User: The target is a nucleotidyltransferase domain-containing protein from Methanospirillum stamsii, possibly a single domain of it.

Target sequence: MNAINSFVQEITQKYPDKINNVIIYGSVARGEDTRESDVDLLITGKLDDWRFERELINIAFDIGLENGVYLSVKYLPQDRFAKAGSFSFFRTVSEEGVFVVSK

Starting nanobody: QVQLVESGGGLVQAGGSLRLSCAASGRTLSIGAMGWFRQAPGKEREFVAAITTLGDSTYYADSVKGRFTISRDNAKNTVYLQMNSLKPEDTAVYYCAAARNIKLMRSSVEGADYWGQGTQVTVSS

The predicted pose of the binder on its target:
């Protein structure tokens, strides 16, 4: 949880009105994780720019390295996330995910 | 496996104040939001207030807006409900609740994944 908290604090401070959701999914969200499990994160936000995902991935990598965990980041613009409910992956994230940020 | 422990309930005169606390322990990675519901005798359990785990959003029932404030301690998995200007109709058992998604918690009692045992708040006239 420390790595996730640090990541969220950094991205929300750096991009104060650009982040809508931060969602933990995958094995961590299901309670099936081990010490070696990746932490899967879906970020939704207002920017529709591939460079933004790369910036989030870079921040997550640095924080993960400091905390001994791999933060696996995906980014999707909020408008597309809102419309993606019929796709299997995004339905699963919406139903099983832990929304640690939800604007 | 999340445990929620409430404290701070009691008897208070109308117009008074109380502060409720709820500490979460166990697998807190499963918690995206924490909040409060209440149940008066003969009534259904109703939503009072909620806050996301990382503090970006708060929500209140209309009946408590302006009088109650939910907050959290960034260093702990603890939320607080500051209840001011208390009225006899605020008398209820107050339950701490936690959910993976604040929108699920706000929509129904079934949206909460974990519950505390409840703490009695009694407001005398």
């Amino acid at each position: 949880m420390n790595a996730i908290n640090s990541f969220v604090q950094e991205i929300t401070q750096k991009y104060p009105d650009k982040i809508n959701n931060v969602i933990i999914y995958g094995s961590v969200a299901r309670g099936e994780d081990t010490r070696e499990s990746d932490v899967d994160l879906l970020i939704t936000g207002k920017l529709d720019d591939w460079r933004f995902e790369r910036e989030l991935i870079n921040i997550a990598f640095d924080i993960g390295l400091e905390n001994g965990v791999y933060l696996s980041v995906k980014y999707l613009p909020q408008d597309r996330f809102a419309k993606a409910g019929s796709f299997s992956f995004f339905r699963t994230v919406s139903e099983e995910g832990v929304f640690v940020v939800s604007k | 496996q999340v445990q929620l422990v409430e404290s701070g309930g009691g008897l208070v005169q109308a117009g008074g104040s109380l502060r409720l606390s709820c500490a979460a322990s166990g697998r807190t990675l499963s918690i995206g939001a924490m909040g409060w519901f209440r149940q008066a005798p003969g009534k259904e359990r109703e939503f009072v207030a909620a806050i996301t785990t990382l503090g970006d959003s708060t929500y209140y029932a209309d009946s408590v807006k302006g009088r109650f404030t939910i907050s959290r301690d960034n260093a702990k998995n603890t939320v607080y409900l500051q209840m001011n200007s208390l009225k006899p109709e605020d008398t209820a058992v107050y339950y701490c609740a936690a959910a993976r998604n604040i929108k699920l918690m706000r929509s129904s009692v079934e949206g909460a994944d974990y519950w505390g045992q409840g703490t009695q708040v009694t407001v005398s006239s």

Where is the site?

Expert: It spans the target's N-terminal helix, the region from V28 to D33, and the C-terminal stretch, including the V98 to S102 strand. The nanobody meets it with all three CDR loops. Numbering is sequential along each chain. All structures and outcomes here come from computation, and none is a measurement of affinity.

User: The first step makes S30I and L54M in the binder. What happens?

Expert: The pair is predicted to bind better and is carried forward. In CDR2, L54 lies against target V8, V100 and V101. M54 trades V101 for I4 and N5 and adds a backbone hydrogen bond with target V100. Flexible methionine may fit better between helix and strand, but I30, which only grazes the target from CDR1, could also contribute.

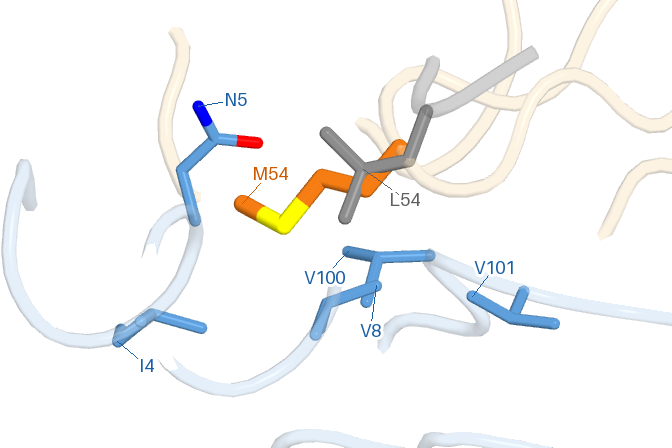
Binder L54M near target I4, N5, V8, V100 and V101, with the old side chain gray, the new one orange and target residues blue. Each close-up shows one of several predicted models, with close polar atoms joined by dashes; only those that persist from model to model count as bonds in the text.

User: What about L29Q with R100K?

Expert: This ranks higher and becomes the best design so far. Binder Q29 keeps leucine's contacts with target M1 and V28. In CDR3, K100 retains arginine's packing on target V98 and hydrogen bonds to the A29 and F99 backbones, but loses E96. These contacts don't explain the gain.

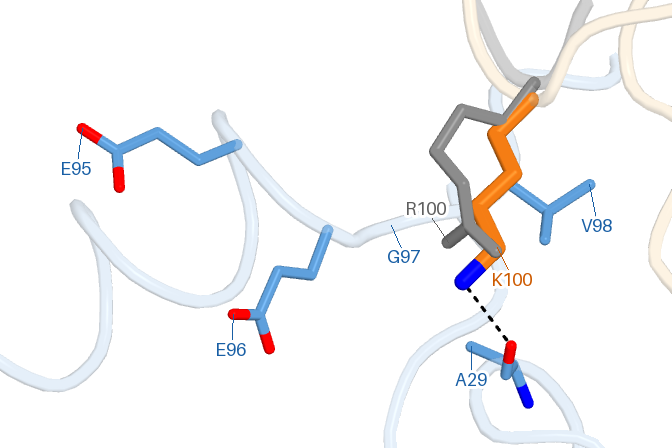
Binder R100K beside target A29 and E95 to V98.

User: Next come R27T and Q29Y.

Expert: They come out behind in the prediction, so both are dropped. Binder R27 rests on target G31 and forms a salt bridge with D33, whereas T27 makes no lasting contact. Y29 reaches both residues and hydrogen-bonds to D33, but a neutral group may not replace the charge pairing.

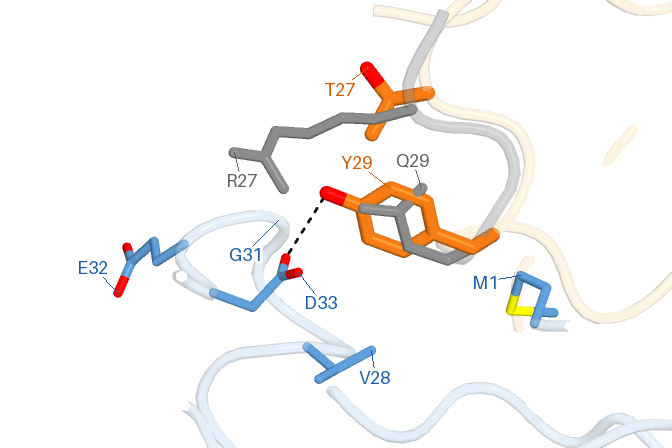
Binder R27T and Q29Y near target M1, V28 and G31 to D33.

User: And R27E with K100R?

Expert: That is a large predicted loss, with no reliable pose to inspect. Glutamate would put a negative charge near target D33, where R27 supplies a positive one. Earlier designs accommodate arginine at binder 100, so R27E is the likelier cause, though it isn't isolated.

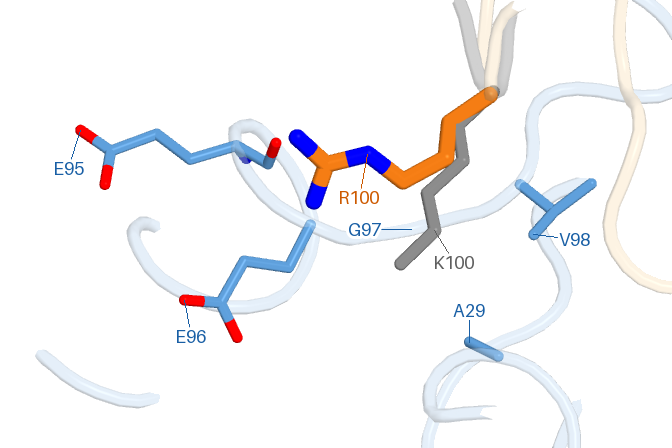
Binder K100R, laid onto the earlier pose, near target A29 and E95 to V98.

User: How do R27N and I102T fare?

Expert: They rank far lower, and the binder's placement is uncertain. Asparagine is too short and neutral to reproduce R27's salt bridge with target D33. Binder I102 only brushes target S102, but changing it might still disturb CDR3.

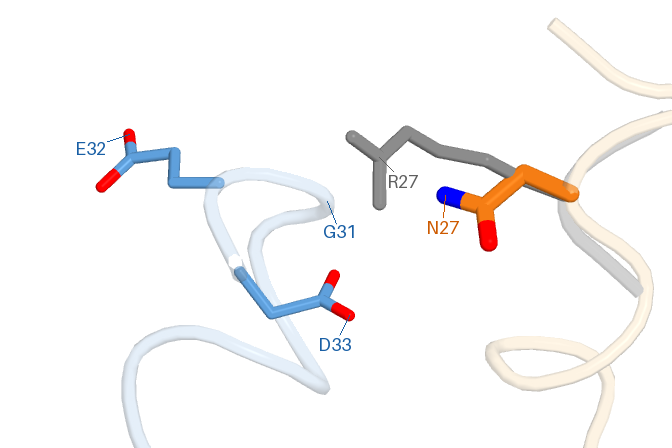
Binder R27N, laid onto the earlier pose, near target G31, E32 and D33.

User: What do I30V and D56Y do?

Expert: They make a much poorer predicted binder. Binder V30 touches the target as lightly as I30. D56 packs against target V101 and K103 and hydrogen-bonds to the S102 backbone. Y56 keeps K103 but otherwise turns to T12, so a looser hold on the strand is a plausible cause.

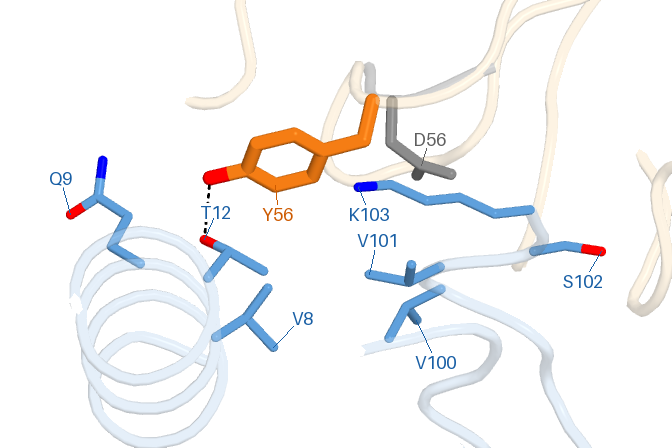
Binder D56Y near target V8, Q9, T12 and V100 to K103.

User: Suppose the edits are T52Q and Y59D.

Expert: The design is predicted to bind worse. Binder T52 has only faint contacts, while Q52 packs on target V101 and hydrogen-bonds to the S102 backbone. However, binder M54 and D56 lose V101, and D59 loses tyrosine's light touch on S102. The new contacts may simply displace existing ones.

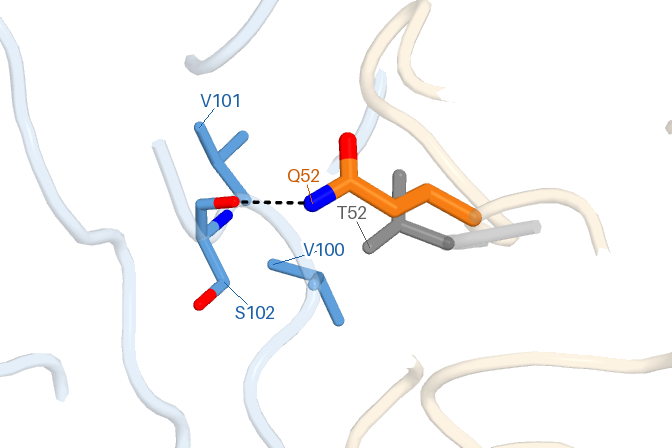
Binder T52Q beside target V100, V101 and S102.

User: What about G32M and N101I?

Expert: These come out far behind in the prediction, without a dependable pose. Binder G32 skims target V98 to V100, and binder N101 rests against target F99. Methionine could crowd the space glycine leaves, but either edit might be responsible.

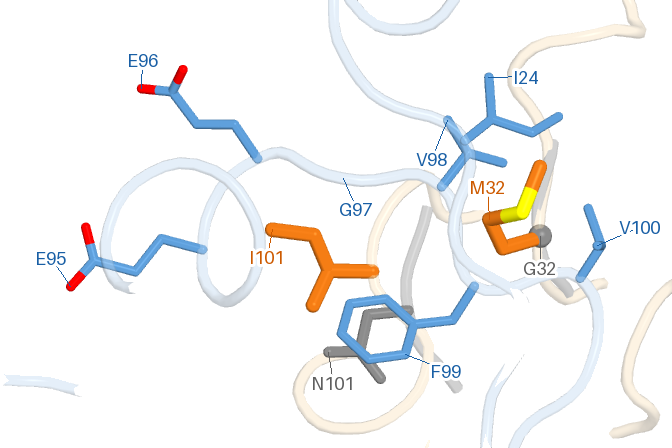
Binder G32M and N101I, laid onto the earlier pose, near target I24 and E95 to V100.

User: And K100M alone?

Expert: It ranks much lower, and no trustworthy pose emerges. Methionine has roughly lysine's shape but lacks its charged amine. That suggests binder K100 needs its hydrogen bond to the target A29 backbone as well as its packing on V98.

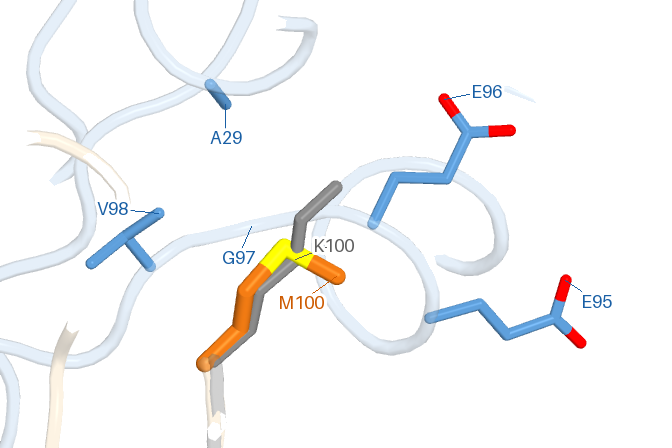
Binder K100M near target A29 and E95 to V98.

User: How does K103L in the binder do?

Expert: It is predicted to bind much worse. This CDR3 lysine only brushes target S102 and K103, and leucine still brushes S102. Farther away, binder R27 loses its salt bridge with target D33, and Q29 leaves V28. The effect may be indirect, through loop shape or the overall pose.

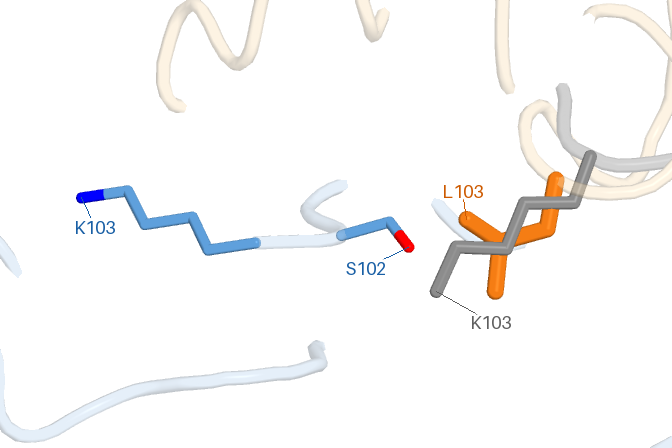
Binder K103L beside target S102 and K103.

User: What follows from Y59R with K100R?

Expert: A large predicted loss, with the pose unresolved. Binder Y59 sits lightly against target S102, so arginine there might be repelled by neighbouring target K103. Restoring arginine at binder 100 could also matter, and the two effects can't be separated.

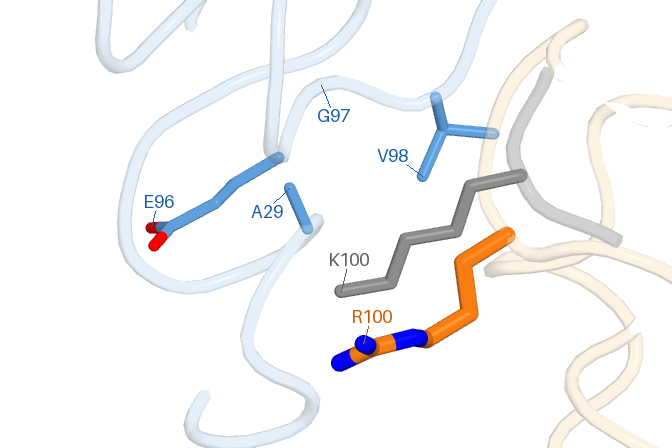
Binder K100R, laid onto the earlier pose, near target A29, E96, G97 and V98.

User: Then N101F?

Expert: This is a far poorer predicted binder, with no convincing placement. Binder N101 packs against target F99, yet offering that ring an aromatic partner doesn't help. Asparagine's compact, polar side chain may suit the space or support CDR3's shape.

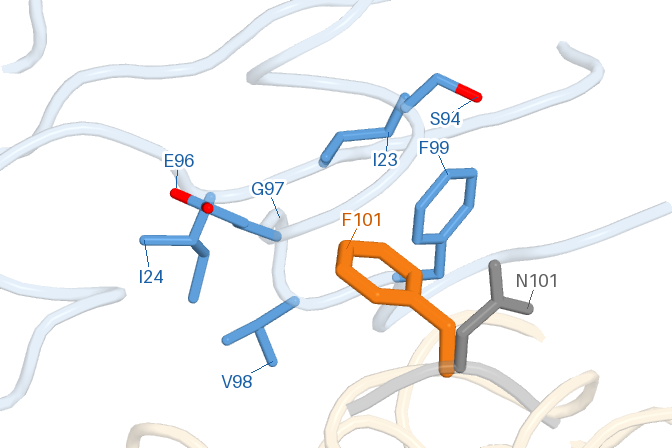
Binder N101F, laid onto the earlier pose, near target I23, I24, S94 and E96 to F99.

User: What happens with Y59L and K100A?

Expert: The pair ranks far lower. Binder A100 preserves the contact with target V98 and the backbone bond with F99, but loses lysine's hydrogen bond to A29. L59 also loses touch with target S102. The result fits a need for a long, charged side chain at 100, though the blame may be shared.

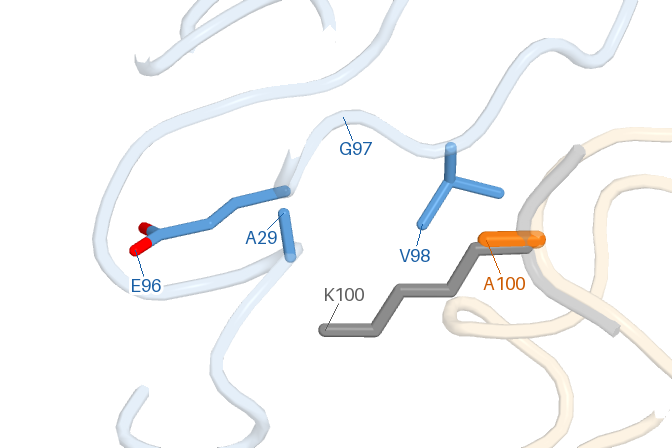
Binder K100A near target A29, E96, G97 and V98.

User: And N101V?

Expert: It comes out well behind in the prediction, a large drop with no reliable pose. Valine is close to asparagine in size, so bulk alone is an unlikely explanation. With isoleucine and phenylalanine also in losing designs, binder 101 seems to need asparagine's polarity or backbone preferences beside target F99.

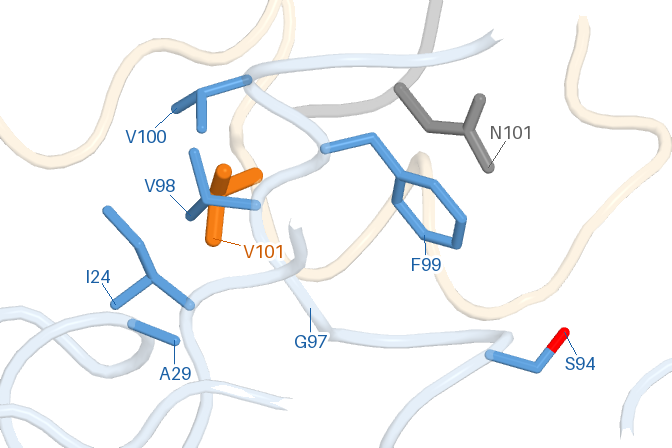
Binder N101V, laid onto the earlier pose, near target I24, A29, S94 and G97 to V100.

User: What does S57D do?

Expert: It gives a predicted gain and becomes the best design so far. In CDR2, D57 keeps serine's hydrogen bond to the target S102 backbone, packs against that residue and adds a salt bridge with target K103. Nearby packing shifts too, with binder T52 settling on target V100 and V101. Charge pairing is the likeliest benefit of this single edit.

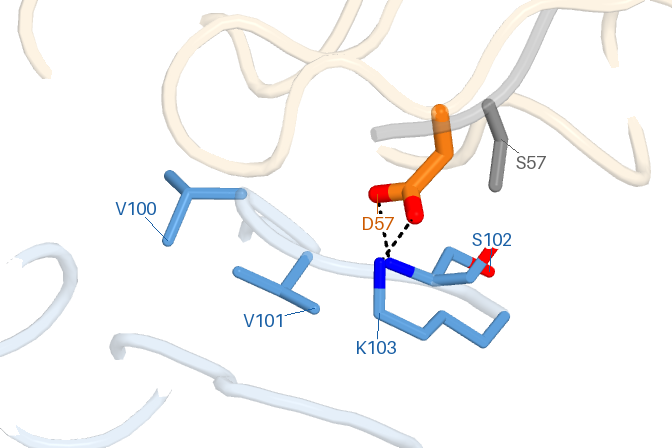
Binder S57D beside target V100 to K103.

User: How about Q29L with L104R?

Expert: They come out ahead in the prediction, and both are kept. Binder L29 retains target M1 and V28 and adds I4, a hydrophobic group that suits leucine. In CDR3, L104 has no stable contact, whereas R104 hydrogen-bonds to the backbones of target S94 and E95. Arginine suits the exposed carbonyls at a helix end, but either edit could supply the gain.

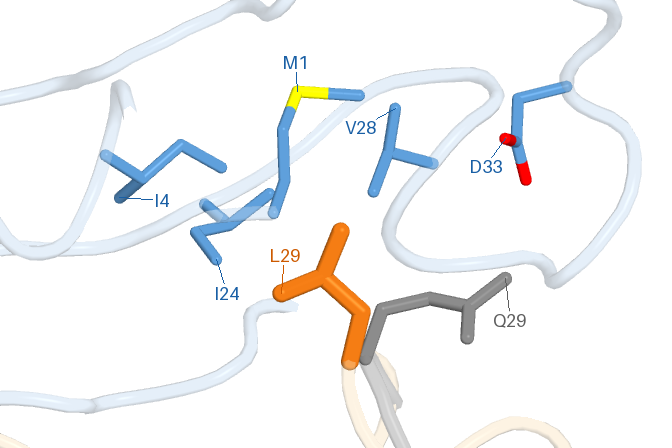
Binder Q29L near target M1, I4, I24, V28 and D33.

User: What is the result of K100F?

Expert: It is predicted to bind far worse. In the best design so far, binder K100 hydrogen-bonds to the backbones of target A29 and E96 and packs on V98. F100 keeps only the backbone bond with target F99. Like methionine and alanine, it has no side-chain donor for those carbonyls.

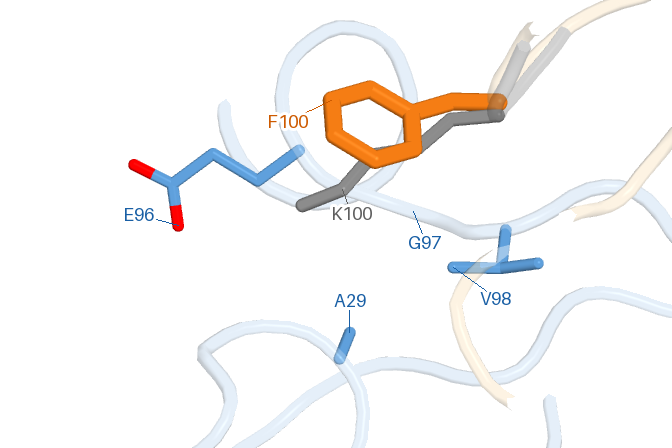
Binder K100F near target A29, E96, G97 and V98.

User: And I30F with Y59H?

Expert: Together they rank much lower. Binder F30 presses on target G31, replacing isoleucine's light, broader contact, and binder R27 loses G31. Y59 by now hydrogen-bonds to the target S102 backbone, a contact H59 doesn't keep. Crowding in CDR1 and the missing bond are both plausible causes.

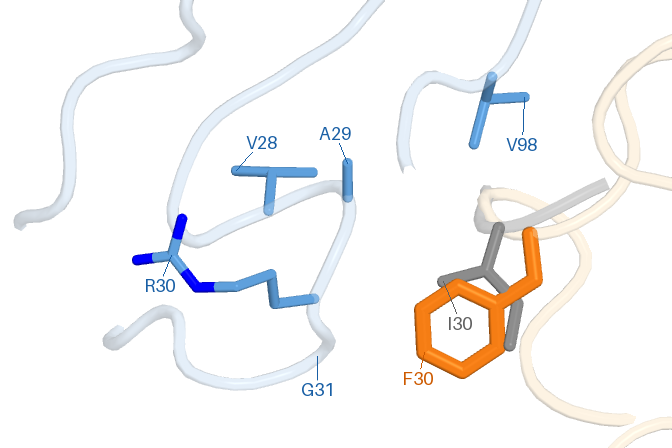
Binder I30F near target V28 to G31 and V98.

User: What about T52L and R104H?

Expert: The outcome is a large predicted loss. Binder L52 keeps threonine's contact with target V101 but loses V100, and D57 comes away from target S102. H104 loses arginine's bonds to target S94 and E95, perhaps for lack of reach. Both loops lose contacts, so neither edit can be singled out.

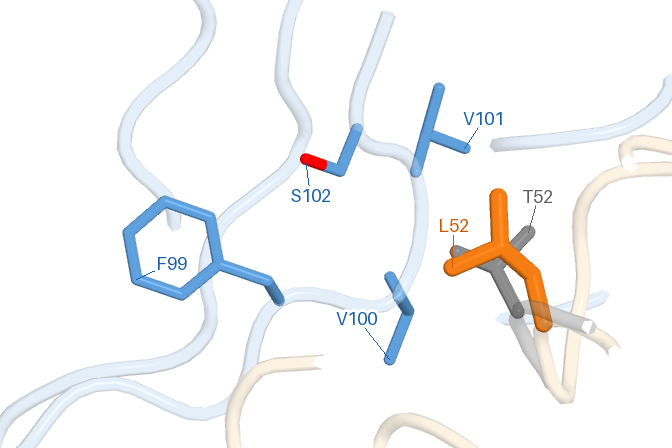
Binder T52L beside target F99 to S102.

User: Which design is best overall?

Expert: It is the one from the Q29L and L104R step. It carries S30I, L54M, S57D, R100K and L104R, with binder 29 back at leucine. It ranks far higher than the start, and its modelled interface is confident.

Final sequence: QVQLVESGGGLVQAGGSLRLSCAASGRTLIIGAMGWFRQAPGKEREFVAAITTMGDDTYYADSVKGRFTISRDNAKNTVYLQMNSLKPEDTAVYYCAAAKNIKRMRSSVEGADYWGQGTQVTVSS

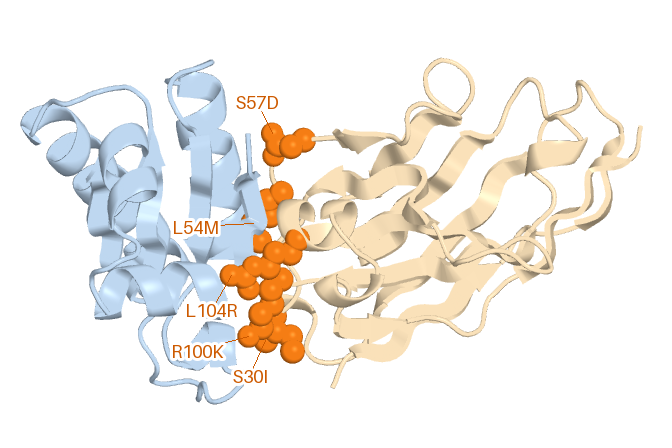
The final complex, with the target pale blue, the binder pale orange and side chains that differ from the start as orange spheres.

User: So what does this target want from a binder?

Expert: The predictions favor backbone pairing with its C-terminal strand, from binder K100 to target F99 and from binder M54 and G55 to target V100. They also favor hydrophobic side chains against its N-terminal helix, with M54 on target I4, N5 and V8, and L29 on M1, I4 and V28.

Around that core, they favor matched polar groups: binder R27 for target D33, D57 for target K103, Y59 for the S102 backbone, and K100 and R104 for the backbone at A29 and S94 to E96. Single edits give the clearest support, for aspartate at binder 57 and for keeping binder K100, N101 and K103.

The main thing to avoid is hydrophobic replacement at those three CDR3 positions. On weaker evidence from paired edits, the predictions also disfavor removing binder R27, Y59 or R104, or adding bulk at binder 30, 32, 52 and 56.